Engineer: The target is a glycoside hydrolase from Bacteroidota, with this sequence: MLFKKYNCYIVVVLLIFISCHSNKKTTTEQKKEIAYKSVQTKYATLLNVAPSEIHNITLYNFIDKWIGVKYKYGGQTQEGVDCSGFVNILYKEVYQKVLPRSSSDIAKQLKSTTKNKLSEGDILVFDIDGKKSSHVGIYLTNNKFVHSSTSKGVIISSLELPYYQKSFSKAGQL

The starting minibinder is: MYTEEKLEKIRYRIPLFFEHRYMEYVADAETLGRDINDPAAIAEFLAQLEETFAAFLPRLLAEEA

Modelled complex:
Amino acid sequence: MLFKKYNCYIVVVLLIFISCHSNKKTTTEQKKEIAYKSVQTKYATLLNVAPSEIHNITLYNFIDKWIGVKYKYGGQTQEGVDCSGFVNILYKEVYQKVLPRSSSDIAKQLKSTTKNKLSEGDILVFDIDGKKSSHVGIYLTNNKFVHSSTSKGVIISSLELPYYQKSFSKAGQL
Amino acid sequence: MYTEEKLEKIRYRIPLFFEHRYMEYVADAETLGRDINDPAAIAEFLAQLEETFAAFLPRLLAEEA
């Protein structure tokens, strides 16, 4: 009788400890979940979309690291980056593709798509400063794109603004 | 040496550069909800304009050479 009574208490105590251990998340998993939602919430707000539309976290983590980097002609670093330099680095790190270095050579290789069929990662080509195929960016969603602007460096801009509507030339993928 | 045709292209593209930088400034201000007349925004725009023109002009001259 006494032996069975003590075994019952041991089993109950062990079950309580096992249940408590199985419910803990690691600090690393908690940090990853917070970082994921932080980037998702930030860019959903910036793009004016639902958070569920921000699903390519590799892309948005890349963008978050590069936002505000200054424009520099010929630049390919976080010290300064030009339009095609930024598109090159993004495509290499996010999409594992190597692009031509210049905006004009990128534009020559595009398989064109229409503006109403744009998808995430499509390359946008603009004509600025009196020169064809002189600027490039990466389409995101909701008529928004990321690029290294000649005046502002890495920024998210809207295709709906008159300047970008006027300068838009074509879009596509390689 | 520059031909007269190349000199005219240079003269055309310089004003267009400044026009496009101003249009970008206005577009970015609208996107960010910023006042285009804010003195800090104007100072930043002018500093960036000076830097980007310093890079643009030598490139333009080399392209038309």

Analyst: All structures and binding outcomes here are computed predictions, not measurements.

Engineer: What do the binder edits K6Q and A29M do?

Analyst: This design is predicted to bind more tightly and becomes the working design. M29 rests against the target's K152, whereas A29 has no lasting contact, and position 6 has none either way. The binder's H20 also switches its hydrogen bonding from target D129 to Y163. Methionine's longer reach may help, but neither edit is tested alone.

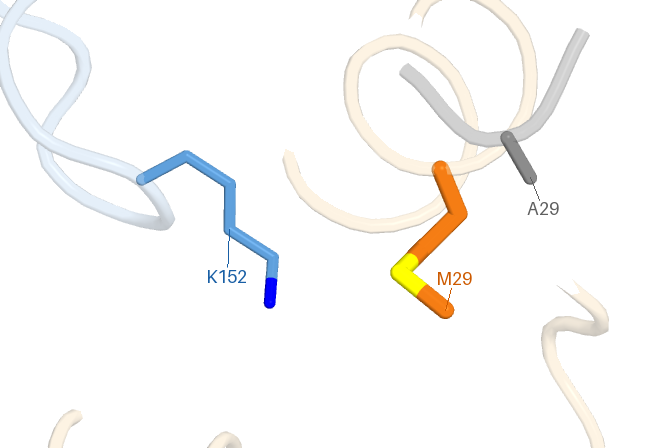
A29M beside target K152, with the old side chain gray, the new one orange and target residues blue. Each close-up shows one of several predicted models, with close polar atoms joined by dashes; the description keeps to bonds found in a majority of the models.

Engineer: What about Y12Q with E30L?

Analyst: Predicted binding is about the same, so the working design stays. Position 12 makes no stable contact before or after. E30 lies against the target's L161 and leucine lets that contact go, which suggests it contributes little.

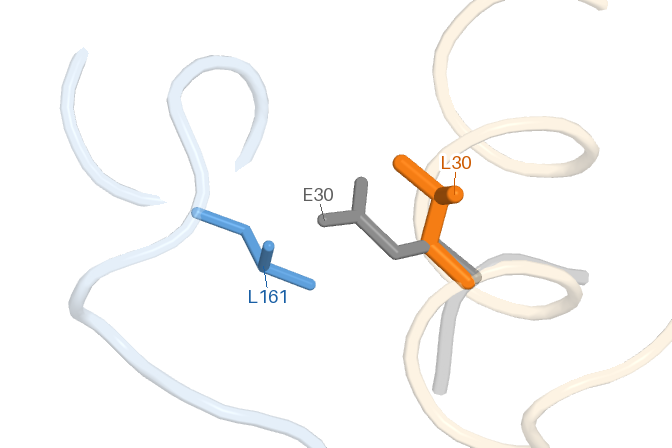
E30L with target L161.

Engineer: And A47E with E64Y?

Analyst: The pair is predicted to bind more tightly, and both edits are carried forward. Neither position holds a contact with the target, before or after. Elsewhere, binder R13 settles against target D129 and binder E63 against target K131, while other contacts drop away. These shifts don't clearly explain the gain.

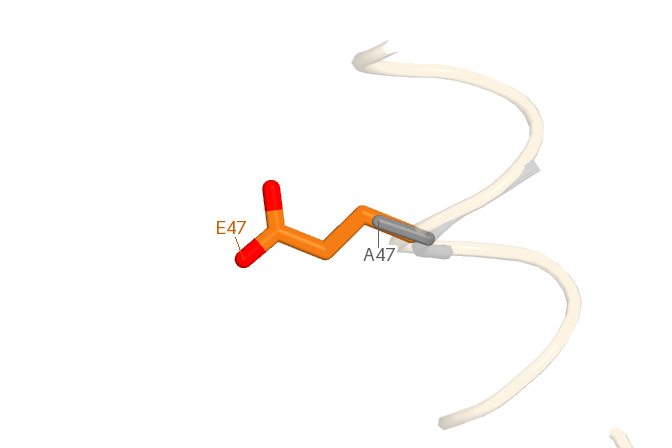
A47E, with no target residue near enough to draw.

Engineer: How does H20F with D28I fare?

Analyst: It is predicted to bind far more weakly. In the working design, H20 sits among the target's I128, D129 and Y163, hydrogen bonding to the tyrosine, while D28 hydrogen bonds to target S149 and Y164. The edited binder docks differently, with F20 against target K42 and L46, and I28 against L161. Neither new side chain can hydrogen bond, which may be why the original placement is lost.

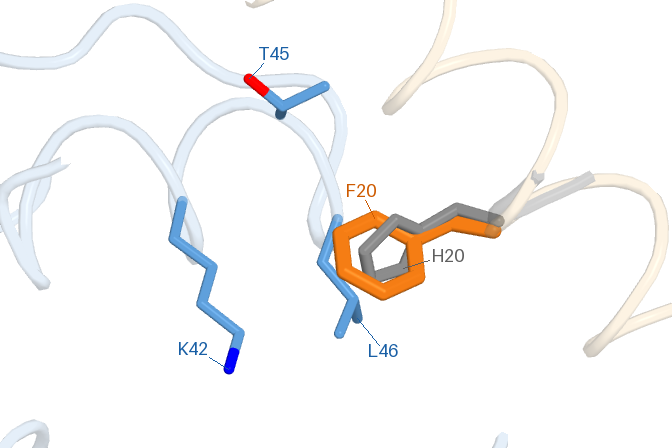
H20F with target K42, T45 and L46, the old binder overlaid on the new pose.

Engineer: What happens with R21L and E30V?

Analyst: Much weaker binding is predicted. R21 forms a salt bridge with the target's D129 and a hydrogen bond to T150, whereas leucine only leans on T150. Binder E24 loses its own hydrogen bond to that threonine, and V30 just grazes target L161. Since an earlier edit at position 30 is tolerated, losing the arginine is the likelier cause.

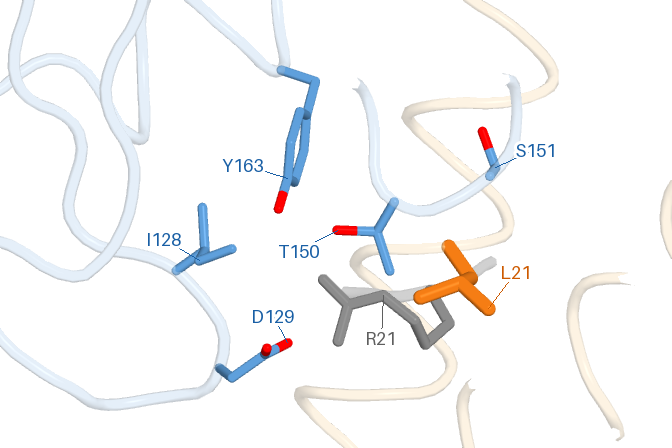
R21L with target I128, D129, T150, S151 and Y163.

Engineer: How about I36K and Q48R?

Analyst: With these the binder is predicted to bind more tightly, and both join the working design. Position 36, in the binder's loop, has no lasting contact either way. Q48 hydrogen bonds to the backbone of target S151, while R48 only brushes Y71, T150 and S151. The contacts leave this improvement unexplained.

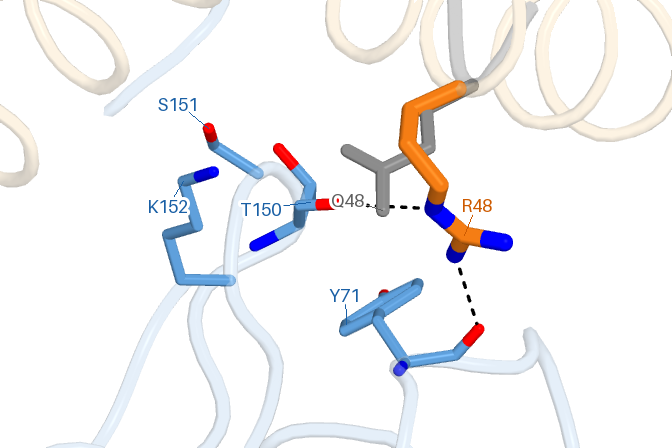
Q48R with target Y71, T150, S151 and K152.

Engineer: What comes of H20A with E44D?

Analyst: That design is predicted to bind far more weakly. Alanine scarcely reaches the target's D129 and Y163, giving up the histidine's packing and hydrogen bond. D44 keeps the charge of E44 but is one carbon shorter, and the salt bridge to target K152 disappears. Either shortening could be responsible.

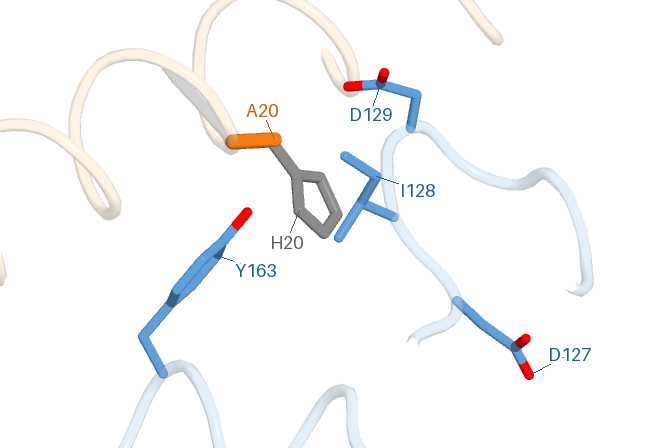
H20A with target D127, I128, D129 and Y163.

Engineer: And F17Y with E24D?

Analyst: Predicted binding falls sharply. E24 hydrogen bonds to the target's S149 and T150 and to the backbone of T150 and S151. Aspartate bonds only to T150 and Y163. Position 17 goes from a faint touch on target D129 to nothing steady. The shorter acid probably cannot span the same network, though F17Y may share the blame.

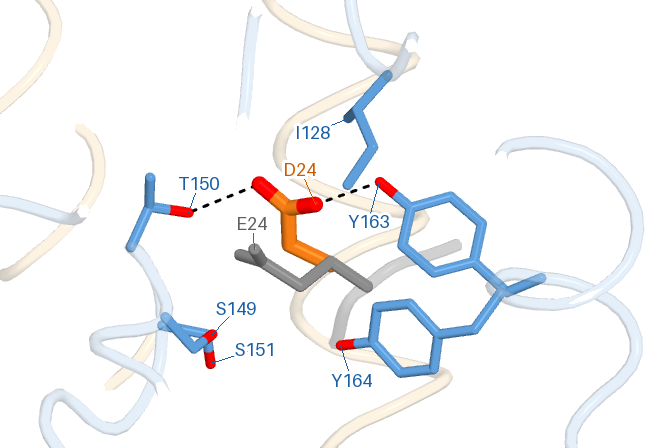
E24D with target I128, S149, T150, S151, Y163 and Y164.

Engineer: What do M23E and R48E give?

Analyst: They give a design predicted to bind much more weakly. E23 lies against the target's Y163, as methionine does, and adds a salt bridge to K166, but binder H20 loses its hydrogen bond to that tyrosine. E48, like the arginine, only skims target T150 and S151. The new salt bridge apparently does not offset the cost of these two acids.

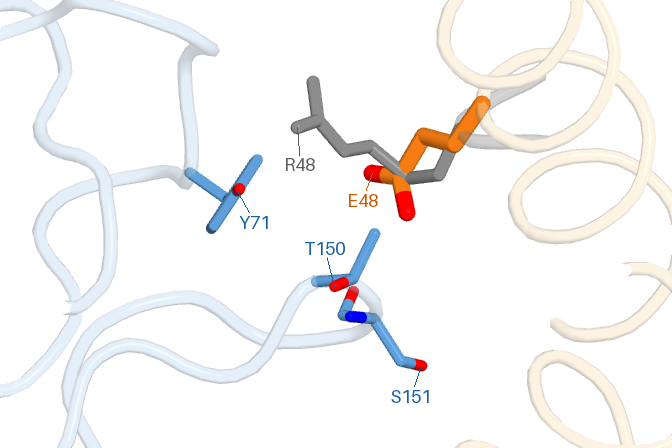
R48E with target Y71, T150 and S151.

Engineer: Suppose M23E is paired with E19Q instead?

Analyst: This is predicted to bind more weakly too, by a smaller margin. Position 19 has no stable contact in either form. E23 again pairs with target K166, and binder H20 again loses its bond to target Y163, this time bonding to D129. That repetition suggests a charge beside the tyrosine disturbs the site, and the milder drop hints that R48E carries a cost of its own.

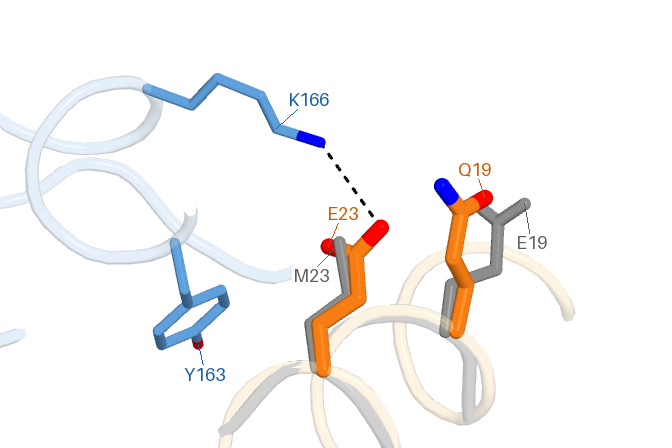
M23E and E19Q with target Y163 and K166.

Engineer: What about D28S and L32W?

Analyst: The prediction is far weaker binding. In the working design, D28 and L32 both rest on the target's K152 and I155, and D28 bonds to S149 and Y164. After the edits the binder shifts, with W32 against target P162, Y163 and K166, and S28 making only glancing contacts. Serine may be too short, or tryptophan too bulky, for the original fit.

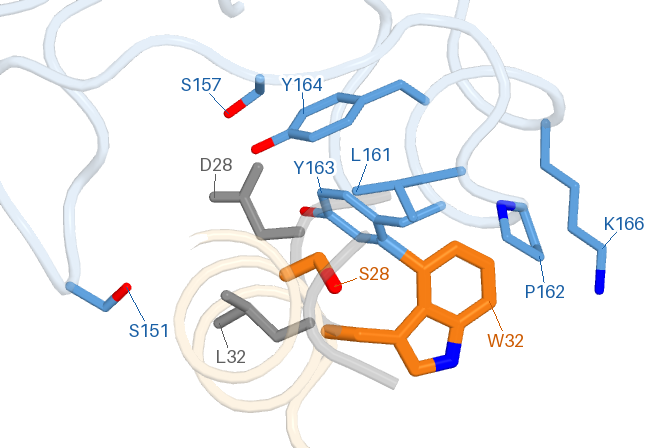
D28S and L32W with target S151, S157, L161, P162, Y163, Y164 and K166.

Engineer: How does D28V with E63D compare with the working design?

Analyst: It is predicted to bind far more weakly. D63 preserves the salt bridge to target K131. V28 still touches target K152 and I155 but cannot make aspartate's hydrogen bonds, and binder R21 and E24 each lose a bond to target T150. This suggests that position 28 needs its polar bonds as well as its packing.

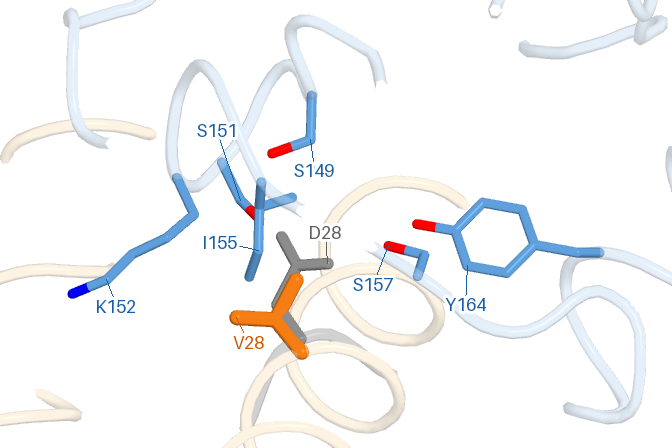
D28V with target S149, S151, K152, I155, S157 and Y164.

Engineer: And L16Y together with H20Y?

Analyst: Weaker binding is predicted. L16 and H20 both contact the target's D129, but the edited binder sits elsewhere, with Y20 on target T45 and L46 and Y16 just reaching T45. Both designs with a larger ring at position 20 relocate, so the histidine's site may not accommodate one, although each carries a second edit.

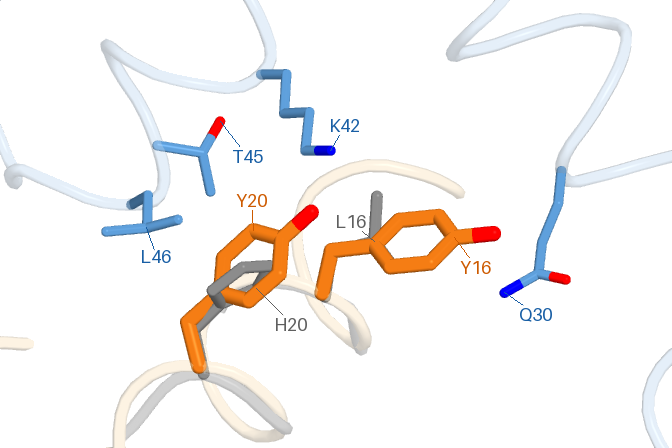
H20Y and L16Y with target Q30, K42, T45 and L46, the old binder overlaid on the new pose.

Engineer: What follows from E24R and R59S?

Analyst: The binder is predicted to bind much more weakly. It has no reliable placement, so the new contacts are unknown. Arginine cannot accept the hydrogen bonds that E24 takes from the target's S149 to S151 stretch, a plausible cause. The serine also replaces R59, which lies against target Y73.

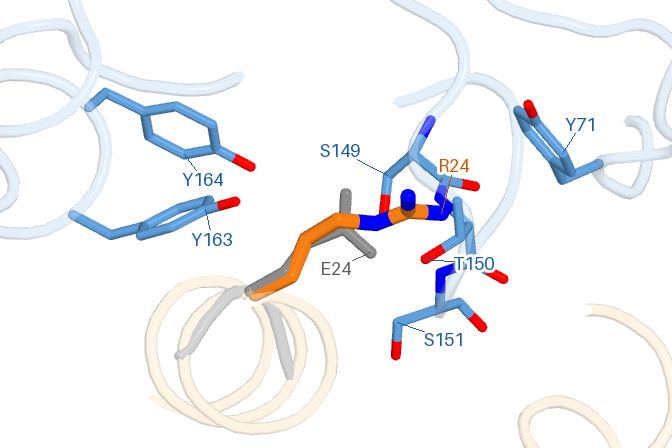
E24R overlaid on the earlier design's pose, with target Y71, S149, T150, S151, Y163 and Y164.

Engineer: How about R13W with D28E?

Analyst: Predicted binding is far weaker, and the complex is too uncertain to read. In the working design, R13 hydrogen bonds to the backbone of target D129 and lies along D129 and G130. Tryptophan may fit that loop poorly, or glutamate may overshoot the partners of D28 despite keeping its charge.

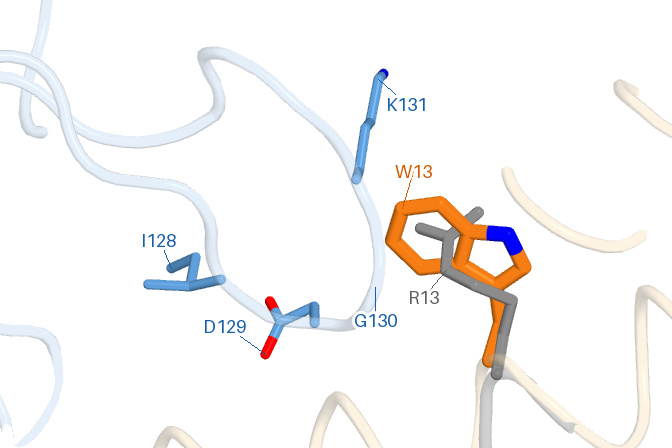
R13W overlaid on the earlier design's pose, with target I128, D129, G130 and K131.

Engineer: What do E24V and T31Y do?

Analyst: This design is predicted to bind far more weakly, with no dependable docking. Valine has nothing to replace the side-chain hydrogen bonds of E24. T31 only brushes the target's I155, I156 and L161, and a tyrosine there might crowd them. Every replacement of E24 so far accompanies a large loss, suggesting that both its length and charge matter.

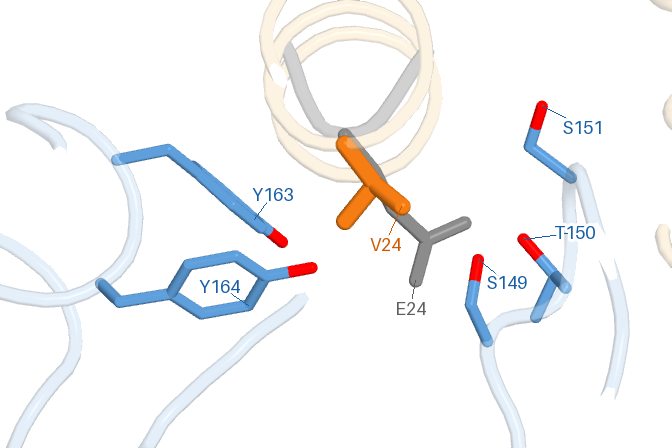
E24V overlaid on the earlier design's pose, with target S149, T150, S151, Y163 and Y164.

Engineer: And R21K with L32Y?

Analyst: A large loss in binding is predicted, and the binder's position is unresolved. Lysine keeps the charge but lacks arginine's broad, branched tip, which may be needed to engage target D129 and T150 together. Tyrosine could also fit worse than L32 against target K152 and I155.

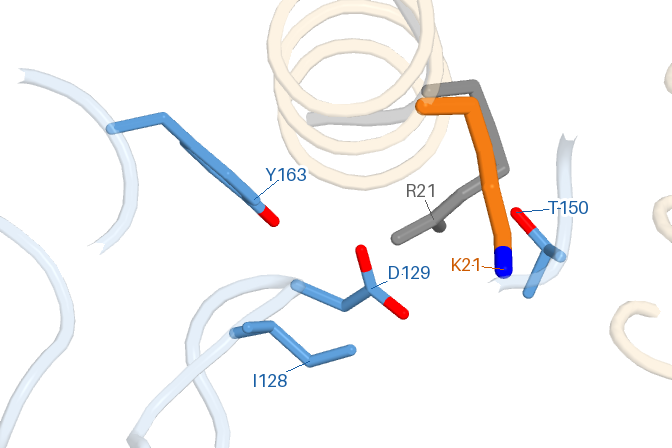
R21K overlaid on the earlier design's pose, with target I128, D129, T150 and Y163.

Engineer: What happens with M23F and R48F?

Analyst: The pair is predicted to bind far more weakly. F23 keeps the contact with target Y163, and F48 sits more fully against target T150 and S151 than arginine does. However, binder R21 loses its bond to T150, and binder E24 loses its packing against target S149 and T150. The added rings may be displacing more valuable contacts.

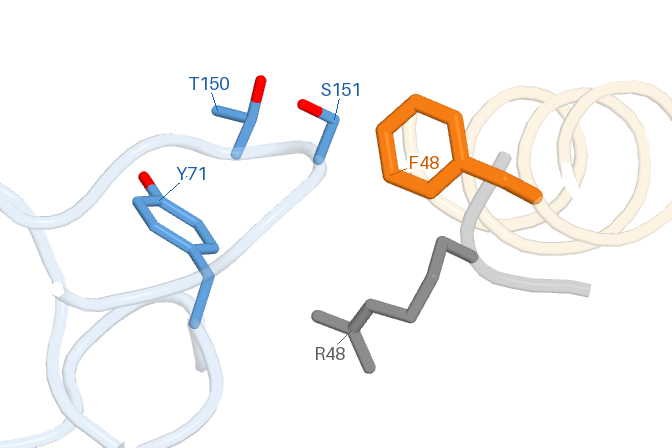
R48F with target Y71, T150 and S151.

Engineer: Which design comes out best overall?

Analyst: The one carrying K6Q, A29M, I36K, A47E, Q48R and E64Y. It is predicted to bind far more tightly than the start, and its interface is modelled with confidence. Its sequence is: MYTEEQLEKIRYRIPLFFEHRYMEYVADMETLGRDKNDPAAIAEFLERLEETFAAFLPRLLAEYA

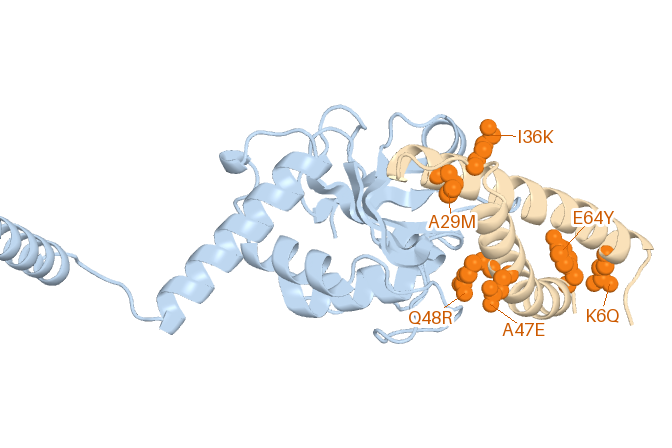
The whole final complex, with the target pale blue, the binder pale orange and side chains that differ from the start as orange spheres.

Engineer: So what does this target want from a binder?

Analyst: The predictions favor a precisely fitted polar core on the binder's first helix, though paired edits make each residue's role an inference. They favor histidine at 20 against target I128, D129 and Y163, and arginine at 21 linking target D129 and T150. The acids need the appropriate reach, with glutamate at 24 for target S149 to S151 and aspartate at 28 for target S149 and Y164.

Around that core, they favor nonaromatic hydrophobic side chains, with M23 on target Y163 and L32 on target K152 and I155. The best design also keeps R13 at the backbone of target D129, and E44 and E63 paired with target K152 and K131.

The predicted gains come from edits at the margins or away from the interface. The changes to avoid are resizing the core residues, even with the charge preserved, making them hydrophobic, and placing acids or aromatic rings at binder positions 23 and 48.